The target is a bacterial carboxymuconolactone decarboxylase-like domain-containing protein.

Target sequence: MPYNYKKQNGELMSVMSQGEKFIHQSPVNDELSALIKLLISKINGCHYCVDIHKKELKELGVTQMKIDEVLSFRHLDLFTDQEKVTLEFAEMLNSIKDFKKFEIIDRLKSFYDEEQIIDLVFVVNQINGWNRLNIISDRL

Starting minibinder: DEELKRRLLEVIRRARDEEEGFQAAYDFFVDNMDDDFGLFQRIYIRTGDLEEAARRLFAFRAQ

The predicted pose of the binder on its target:
């Protein structure tokens, strides 16, 4: 049976779970963090994470239409202005080496203070961590 | 679903601590409901409560 970090590495799972608890206690609400996680998981191609965060959003009461359309967030009134700028930021940050349009930070400041902007960065860190762990784990 | 829910709650409640409870729940999902572990885990992370996560998972499945 291939190595399964979720079962065999409780310490690693504890570290990842502490990060999730931090996000849950932060001003970034559960629906928004799950939307970010779904978007980034689709971009990174983590099919396991895509399935989980679709179900999480559904369990939180988000409509199937909003879940299905997350990649189209820029163009749809289903997403608030705050959600649009937040999802755009997450997408740009996910390609960190290509991130050159820092004026988005000024747009974020219409909705967030500086501490909250760092909390958003941490959400992107966490989902990238999960995506990388699961993409590699699925191929062992 | 009522039987599966009862059995899951039983294995969680028998555990000596939360770490053992999580592991027992994981083993239960692998053996009985593999496709549902991911959502269970997300709810557990948000609530910090294994029994609440079980109850919410089964409420979701009933929809």
């Amino acid at each position: 049976m291939p190595y399964n970090y979720k079962k065999q590495n409780g310490e690693l799972m504890s570290v990842m779970s502490q990060g999730e608890k931090f996000i849950h206690q932060s001003p970034v609400n559960d629906e928004l963090s799950a939307l970010i996680k779904l978007l980034i998981s689709k971009i990174n191609g983590c099919h396991y994470c895509v399935d989980i965060h679709k179900k999480e959003l559904k369990e939180l009461g988000v409509t199937q239409m909003k879940i299905d359309e997350v990649l189209s967030f820029r163009h749809l009134d289903l997403f608030t202005d705050q959600e649009k700028v937040t999802l755009e930021f997450a997408e740009m940050l996910n390609s960190i080496k290509d991130f050159k349009k820092f004026e988005i930070i000024d747009r974020l400041k219409s909705f967030y203070d500086e501490e909250q902007i760092i909390d958003l960065v941490f959400v992107v860190n966490q989902i990238n961590g999960w995506n990388r762990l699961n993409i590699i784990s699925d191929r062992l | 679903d009522e039987e599966l829910k009862r059995r899951l709650l039983e294995v969680i409640r028998r555990a000596r601590d939360e770490e053992e409870g999580f592991q027992a729940a994981y083993d239960f999902f692998v053996d009985n409901m593999d496709d549902d572990f991911g959502l269970f885990q997300r709810i557990y992370i948000r609530t910090g409560d294994l029994e609440e996560a079980a109850r919410r998972l089964f409420a979701f499945r009933a929809q």

All structures and shifts in binding described here came from computation, not from experiment.

## Candidate 1: Q23E/I45K/R56K

In the starting binder, Gln23 grazed the target's Lys7, Ile45 rested against its Glu20, and Arg56 formed a salt bridge with its Glu59. With all three mutated, predicted binding was far weaker. No reliable bound structure emerged, so there were no new contacts to explain the loss.

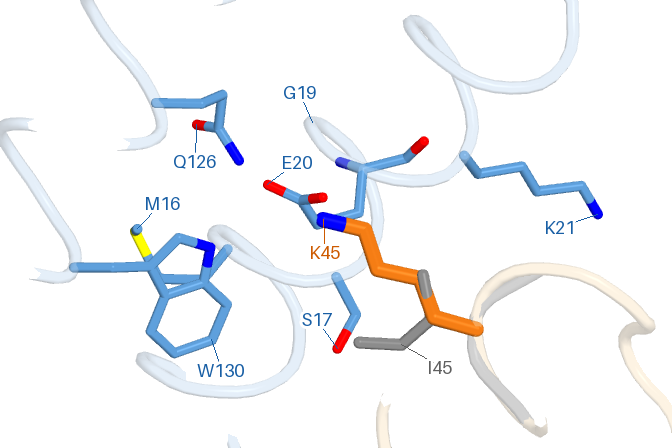
I45K laid onto the earlier design's pose, with the old side chain gray, the new one orange, and target residues including Glu20, Lys21 and Trp130 blue. In every panel, a dashed line is a polar contact in that particular model; the text follows the consensus of the predictions, so the two can differ.

## Candidate 2: Q23L/D27G/F37Y

The binder's Asp27 paired with target Lys7, which Gln23 only brushed, while Phe37 had no consistent partner. The mutations left predicted binding about the same and were not kept. Leu23 and Gly27 made no lasting contact, but Tyr37 reached target Met13, and the binder's Val30 and Ile45 met target Lys7 and Lys21. These gains may have offset the lost salt bridge.

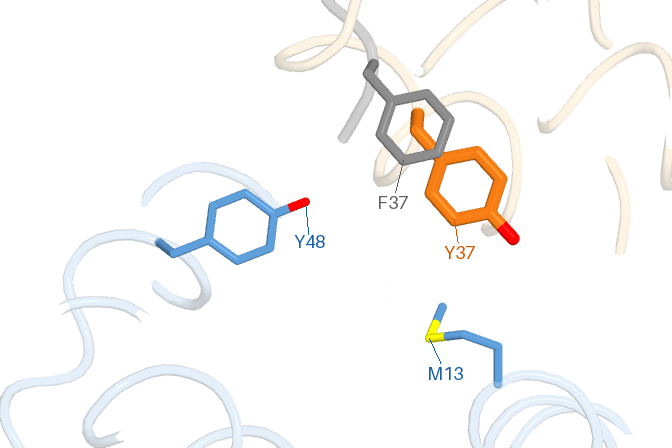
F37Y beside target Met13 and Tyr48.

## Candidate 3: D27S/R46M/F60Y

Binder Arg46 bridged to the target's Glu56 and Glu59, touched its His24, Asp30 and Leu60, and shared a backbone hydrogen bond with His24. Asp27 paired with target Lys7, and Phe60 lay against target Lys58 and Glu59. Replacing them was expected to reduce affinity sharply, and the binder could not be placed with confidence. Removing a positive charge from between acidic residues is a plausible cause, though it was not tested alone.

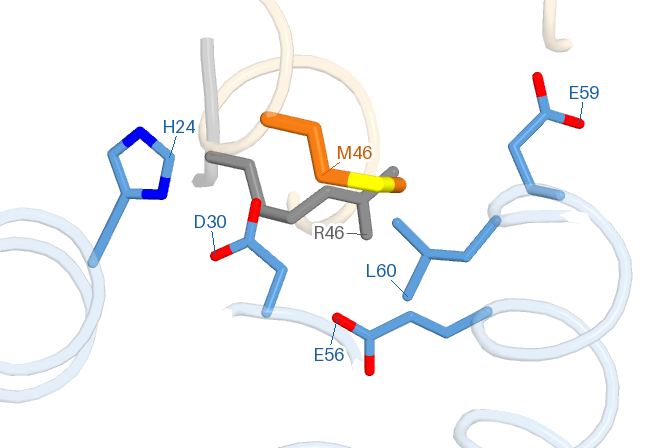
R46M with target His24, Asp30, Glu56, Glu59 and Leu60.

## Candidate 4: Y26F/Q41N/R42E

Binder Tyr26 leaned on target Lys7, and Gln41 skimmed target Met13. Arg42 formed salt bridges with the target's Glu20 and Glu56, lying against its Ile52 and His53 and close to its positive Lys37. This candidate was inferior by the score. Phe26 touched target Lys6 and Lys7, Asn41 had no stable partner, and Glu42 put a negative charge beside both glutamates, probably turning attraction into repulsion.

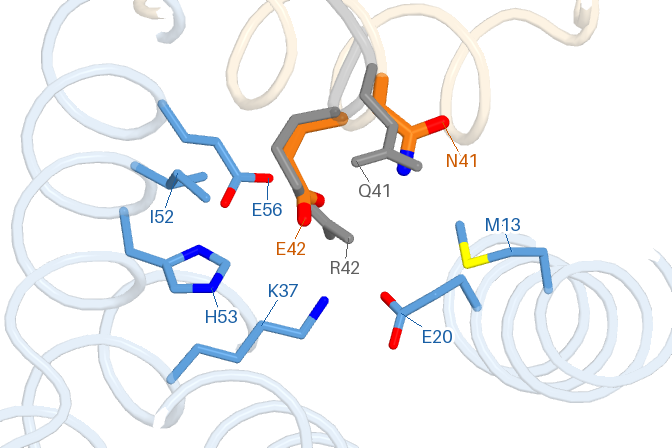
R42E and Q41N among target Met13, Glu20, Lys37 and Glu56.

## Candidate 5: F37W/L39F

Two binder side chains grew: the unengaged Phe37, and Leu39, which sat against target Lys55 and Glu59. Expected affinity was essentially unchanged, so the starting design stayed. Trp37 hardly reached target Met13 and Tyr48, while Phe39 added target Glu56. Elsewhere, a salt bridge to target Lys55 appeared and one to Lys7 vanished, suggesting that contacts had mostly been traded.

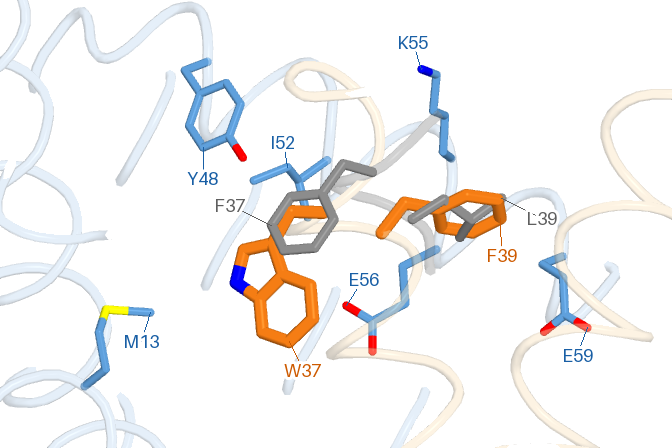
L39F and F37W near target Met13, Tyr48, Lys55, Glu56 and Glu59.

## Candidate 6: I45Y/F60M

The binder's Ile45 had touched target Glu20, and its Phe60 had covered target Lys58 and Glu59. The pair of mutations was predicted to weaken binding. Tyr45 spread across the target's Ser17, Glu20 and Trp130, and Met60 kept the same neighbors, so lost contacts do not explain the result. Position 45 may be a poor place for bulk, or position 60 may prefer a flat ring.

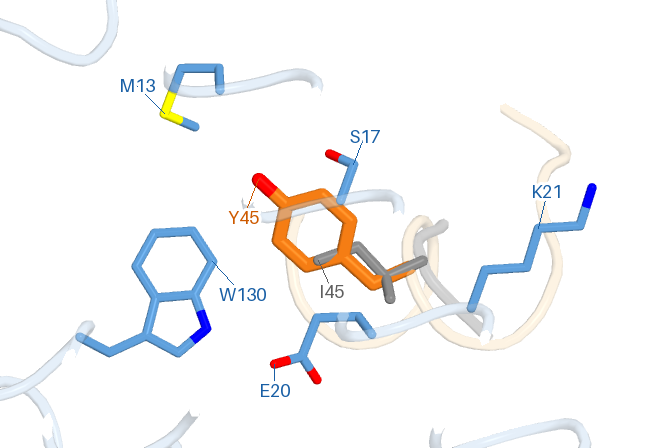
I45Y with target Ser17, Glu20 and Trp130.

## Candidate 7: Q23T/R42F/R46K

Along with Gln23, at the edge of target Lys7, this candidate replaced the two binder arginines that between them paired with target Glu20, Glu56 and Glu59. Predicted binding was weaker. Thr23 found no regular partner, and Phe42 filled much the same site without salt bridges. Lys46 held target His24 and Glu56 but lost Asp30, Glu59 and Leu60. Poorer polar pairing with this acidic patch likely contributed.

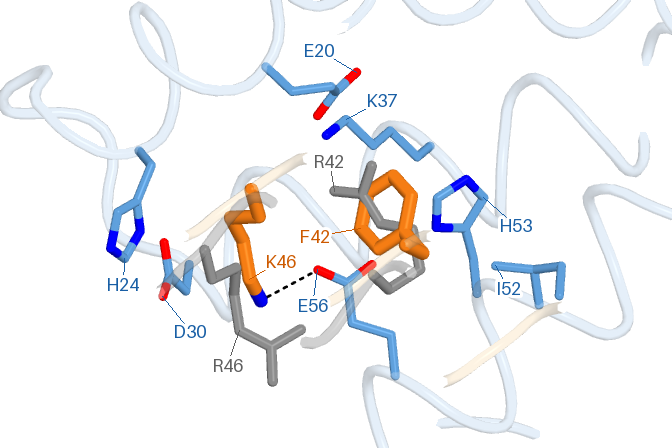
R42F and R46K amid target Glu20, His24, Ile52, His53 and Glu56.

## Candidate 8: D35E/G38E/F60Y

Binder Asp35 lightly touched target Lys55, Gly38 just reached target Tyr48 and Ile52, and Phe60 rested on target Lys58 and Glu59. By the score, the candidate was level with the starting design, which was retained. Glu35 had no settled contact, Glu38 met Tyr48, and Tyr60 preserved the old ring's partners. Another aromatic residue therefore seemed acceptable at position 60.

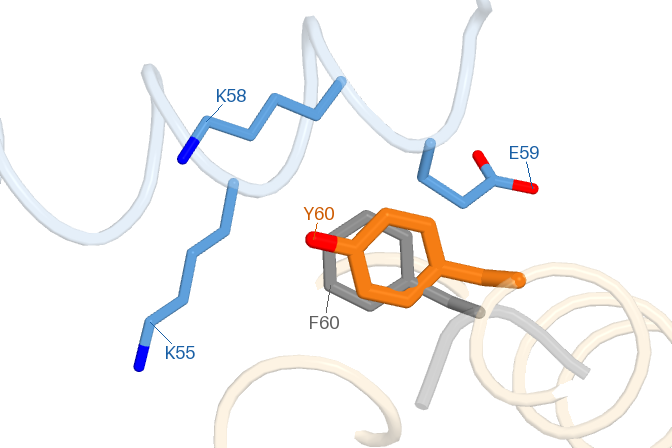
F60Y alongside target Lys55, Lys58 and Glu59.

## Candidate 9: L39F/R42Q/I45V

All three mutations fell on the binder's third helix. Leu39 had contacted target Lys55 and Glu59, Arg42 had bridged target Glu20 and Glu56 near Lys37, and Ile45 had touched Glu20. Together they were predicted to strengthen binding, and this became the best design so far.

Gln42 hydrogen-bonded to Glu20 and lay against target His53 and Glu56, while Phe39 added Glu56 and Val45 added target His24. Neutral glutamine may suit a site bearing both charges, since it can bond there without repelling Lys37. Its share of the gain was not isolated.

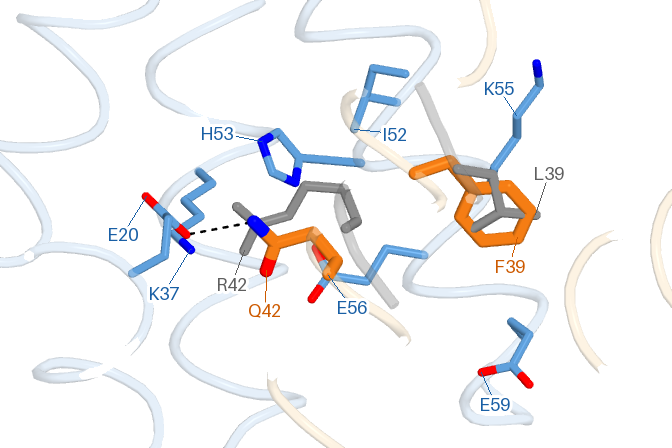
R42Q and L39F with target Glu20, Lys37, His53, Lys55, Glu56 and Glu59.

## Candidate 10: Y26F/Q41F/F60Y

In the updated binder, Tyr26 hydrogen-bonded to the backbone of target Lys6 and touched Met13. Gln41 bonded to target Ser17, and Phe60 spanned target Lys55, Lys58 and Glu59. These mutations were expected to reduce affinity. Phe26 settled against target Lys6 and Lys7, Phe41 against Ser17 and Glu20, and Tyr60 kept its neighbors. Neither phenylalanine side chain could replace the lost hydrogen bonds, which may account for the decline.

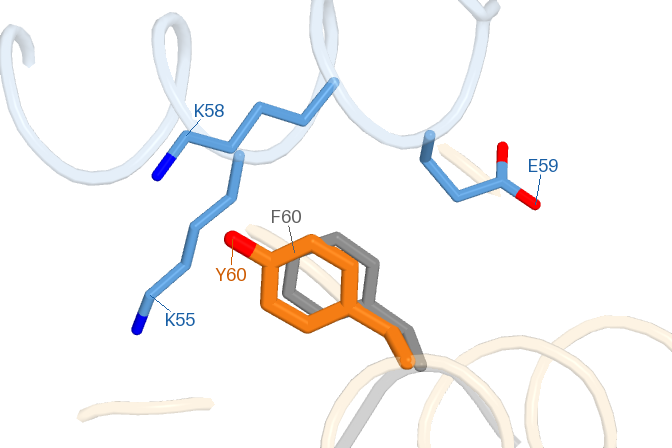
F60Y next to target Lys55, Lys58 and Glu59.

## Candidate 11: D34S/R46E/R56Q

Each of these binder residues made salt bridges: Asp34 to target Lys6, Arg46 to target Glu56 and Glu59, and Arg56 to Glu59. Asp34 also shared a backbone hydrogen bond with target Tyr48. Predicted binding became much weaker, with no trustworthy arrangement of the complex. Removing those charge pairs while pointing a glutamate at an acidic surface probably spoiled the electrostatic match.

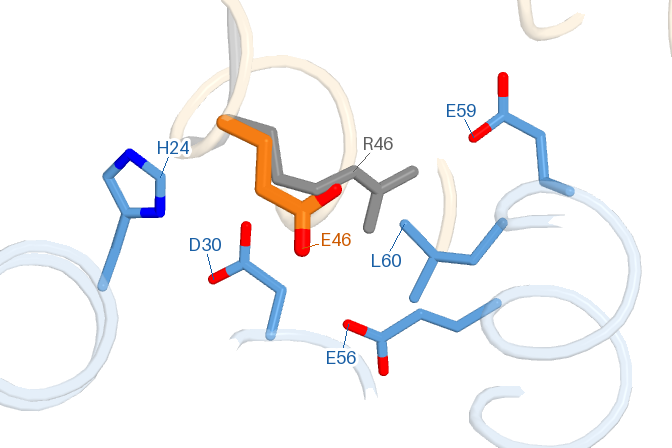
R46E laid onto the earlier design's pose, near target Asp30, Glu56 and Glu59.

## Candidate 12: V30A/I43L/V45A

Binder Val30 sat against target Lys6 and Lys7, Ile43 scarcely reached target Glu59, and Val45 met target Glu20 and His24. The candidate was superior by the score, and all three mutations were carried forward.

Ala30 kept Lys7, Leu43 made fuller contact with Glu59, and Ala45 added target Lys21 despite being smaller. Binder Phe22 also gained the target's Met13, Ser14 and Ser17, although Gln41 lost its bond to Ser17. Trimming side chains may have let the helices nestle closer.

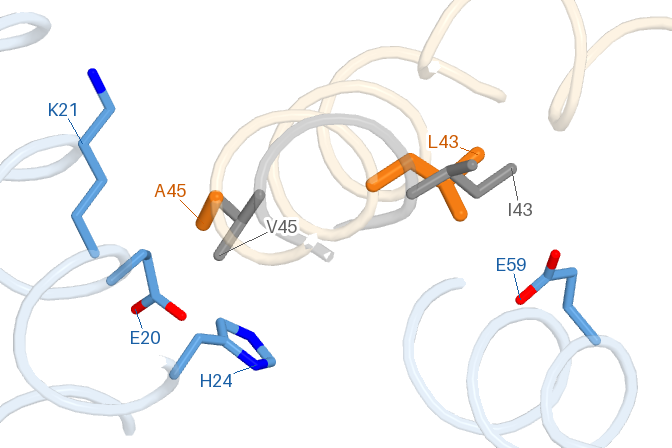
V45A and I43L with target Glu20, Lys21, His24 and Glu59.

## Candidate 13: R56K/F60L

On the binder's fourth helix, Arg56 now only brushed target Glu59, while Phe60 stretched over target Lys55, Lys58 and Glu59. The two substitutions were predicted to weaken binding greatly. Lys56 gained a salt bridge to Glu59, but Leu60 touched that residue alone, and binder Asp35 and Asp36 lost their bonds to Lys55. A broad ring probably covers the long carbon stems of these charged target residues better than leucine can.

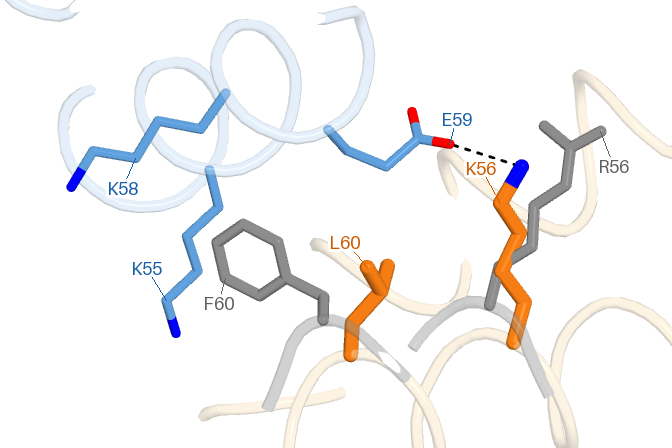
F60L and R56K facing target Lys55, Lys58 and Glu59.

## Candidate 14: G38L/A45V/R46M

Binder Gly38 shared a backbone hydrogen bond with target Tyr48, and Ala45 lay against target Glu20, Lys21 and His24. Arg46 paired with the target's Asp30, Glu56 and Glu59 and touched its His24 and Leu60. Modelled binding was weaker than for the best design so far. Leu38 kept the bond and added contacts including target Ile52 and Trp130, but Val45 lost Lys21 and Met46 retained only Leu60. The extra hydrophobic contact apparently could not make up for the missing salt bridges.

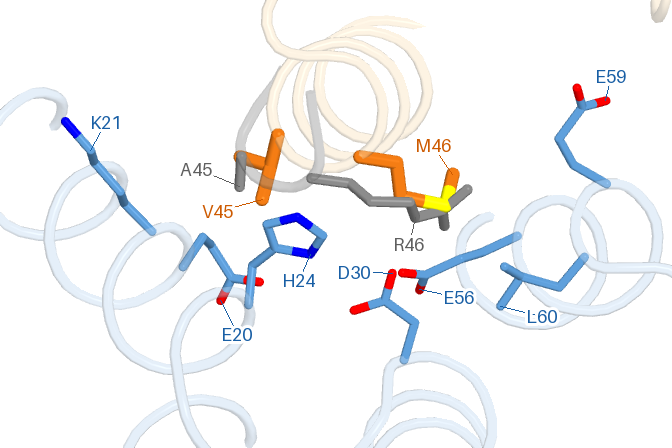
R46M and A45V among target Glu20, His24, Asp30, Glu56, Glu59 and Leu60.

## Candidate 15: F22Y/Y44F

One hydroxyl was added to binder Phe22, which lay on target Met13, Ser14 and Ser17, and one was removed from Tyr44, which hydrogen-bonded to target Lys21. The result was inferior by the score. Tyr22 only skimmed Met13 and Ser17, and Phe44 still touched Lys21 but could not bond to it. That missing bond may have mattered, as may the lost salt bridge between binder Asp31 and target Lys7.

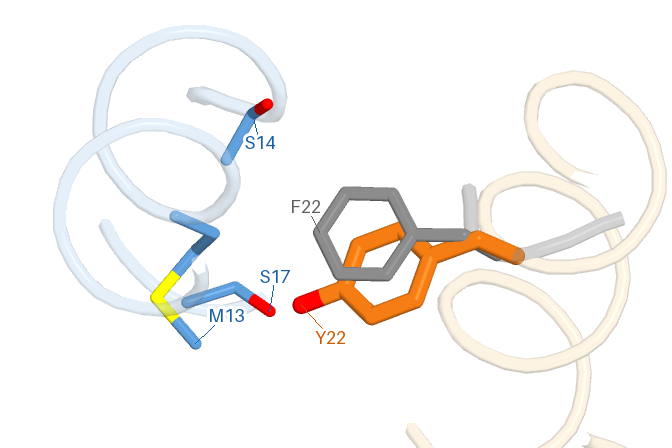
F22Y beside target Met13, Ser14 and Ser17.

## Candidate 16: F22T/Q41M

Binder Phe22, against target Met13, Ser14 and Ser17, was mutated again, this time with Gln41, which touched target Trp130. The combination was expected to enhance affinity and became the best design so far.

Thr22 made no lasting contact, but Met41 reached Met13, Ser17 and Trp130, and binder Tyr26 gained a hydrogen bond to Ser17. Flexible, nonpolar methionine plausibly suits the surface between the target's methionine and tryptophan, taking over some of the ground the ring had covered. Neither mutation was tried alone.

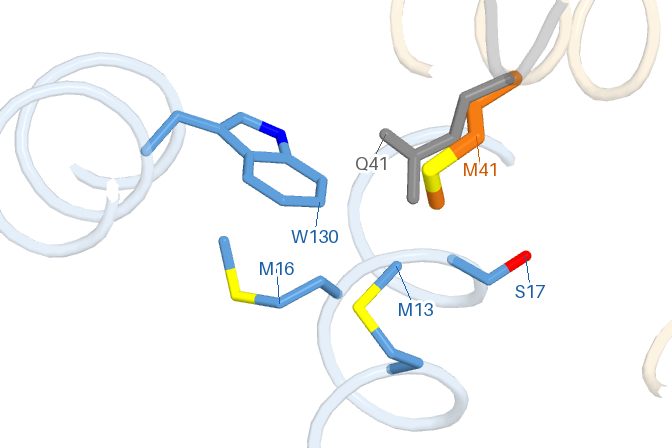
Q41M with target Met13, Met16, Ser17 and Trp130.

## Candidate 17: F37Y/F39S/F60K

Three binder phenylalanines changed. Phe37 had touched target Lys6 and Met13, Phe39 had covered target Ile52, Lys55, Glu56 and Glu59, and Phe60 had lain across target Lys55, Lys58 and Glu59. Predicted binding was far weaker, and no dependable complex was found. Since F37Y had been tolerated in candidate 2, losing the rings at 39 and 60 is the likelier cause.

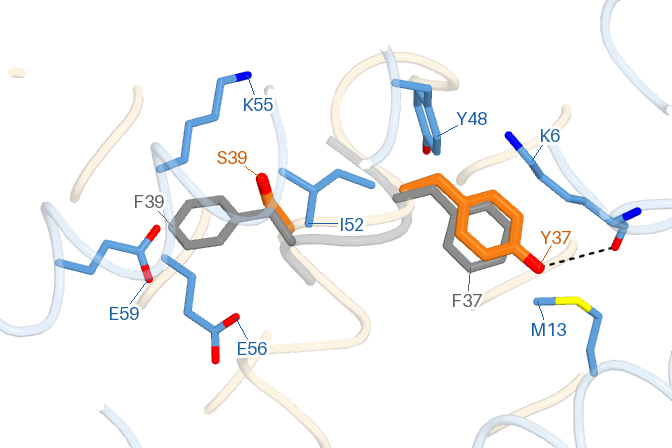
F37Y and F39S near target Lys6, Met13, Ile52, Lys55, Glu56 and Glu59.

## Candidate 18: D27S/D36E/Q42K

Binder Asp27 grazed target Lys7, Asp36 paired with target Lys55, and Gln42 hydrogen-bonded to target Glu20, His24 and Lys37. The mutations were predicted to weaken binding. Ser27 and Glu36 behaved much like their predecessors. Lys42 formed a salt bridge with Glu20 but gave up the bonds to His24 and Lys37 and brought positive charge back beside Lys37, which may have outweighed the gain.

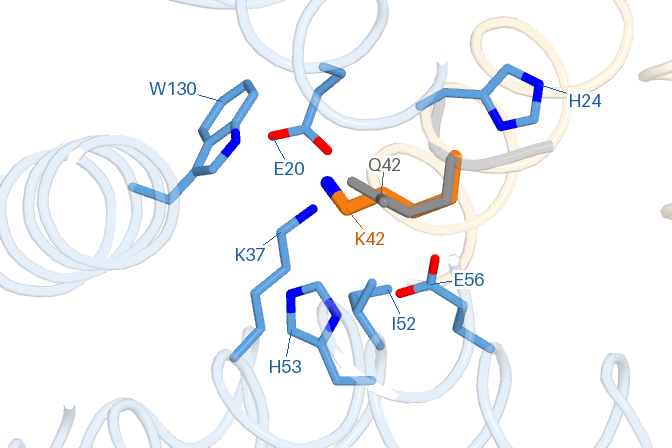
Q42K surrounded by target Glu20, His24, Lys37, His53 and Glu56.

## What the predictions favor

Candidate 16 was the best design overall, with far stronger predicted binding than the start and a confidently modelled interface. It carried F22T/V30A/L39F/Q41M/R42Q/I43L/I45A, accumulated through candidates 9, 12 and 16.

Final sequence: DEELKRRLLEVIRRARDEEEGTQAAYDFFADNMDDDFGFFMQLYARTGDLEEAARRLFAFRAQ

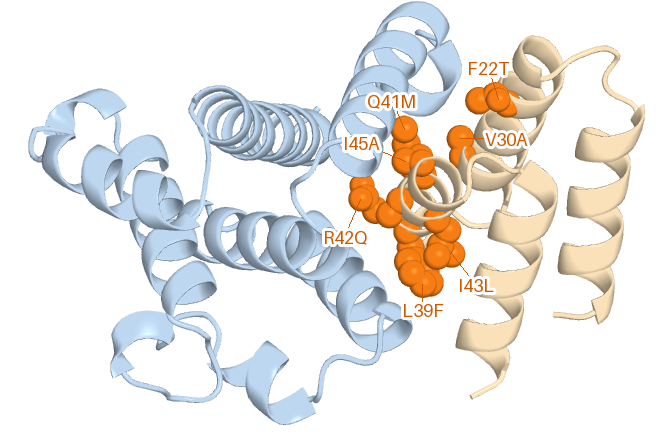
The final complex, with the target pale blue, the binder pale orange, and side chains that differ from the start as orange spheres.

Because mutations came in groups, preferences at single positions are inferences. The binder's third helix carries most of the interface. There, the predictions favor arginine at 46 against the target's acidic Asp30, Glu56 and Glu59, and neutral glutamine at 42, where target Glu20 and Lys37 present opposite charges. They also favor a small residue at 45, leucine at 43, and methionine at 41 against target Met13 and Trp130.

Around that core, the favored binder lays aromatic rings at 39 and 60 over the target helix bearing Lys55 and Glu59. Its aspartates at 31, 34 and 36 pair with target Lys7, Lys6 and Lys55, and its tyrosines at 26 and 44 hydrogen-bond to target Ser17 and Lys21.

The predictions argue against replacing Arg46, putting a charge or a ring at 42, enlarging 45, removing the hydroxyls at 26 and 44, or giving up the rings at 39 and 60.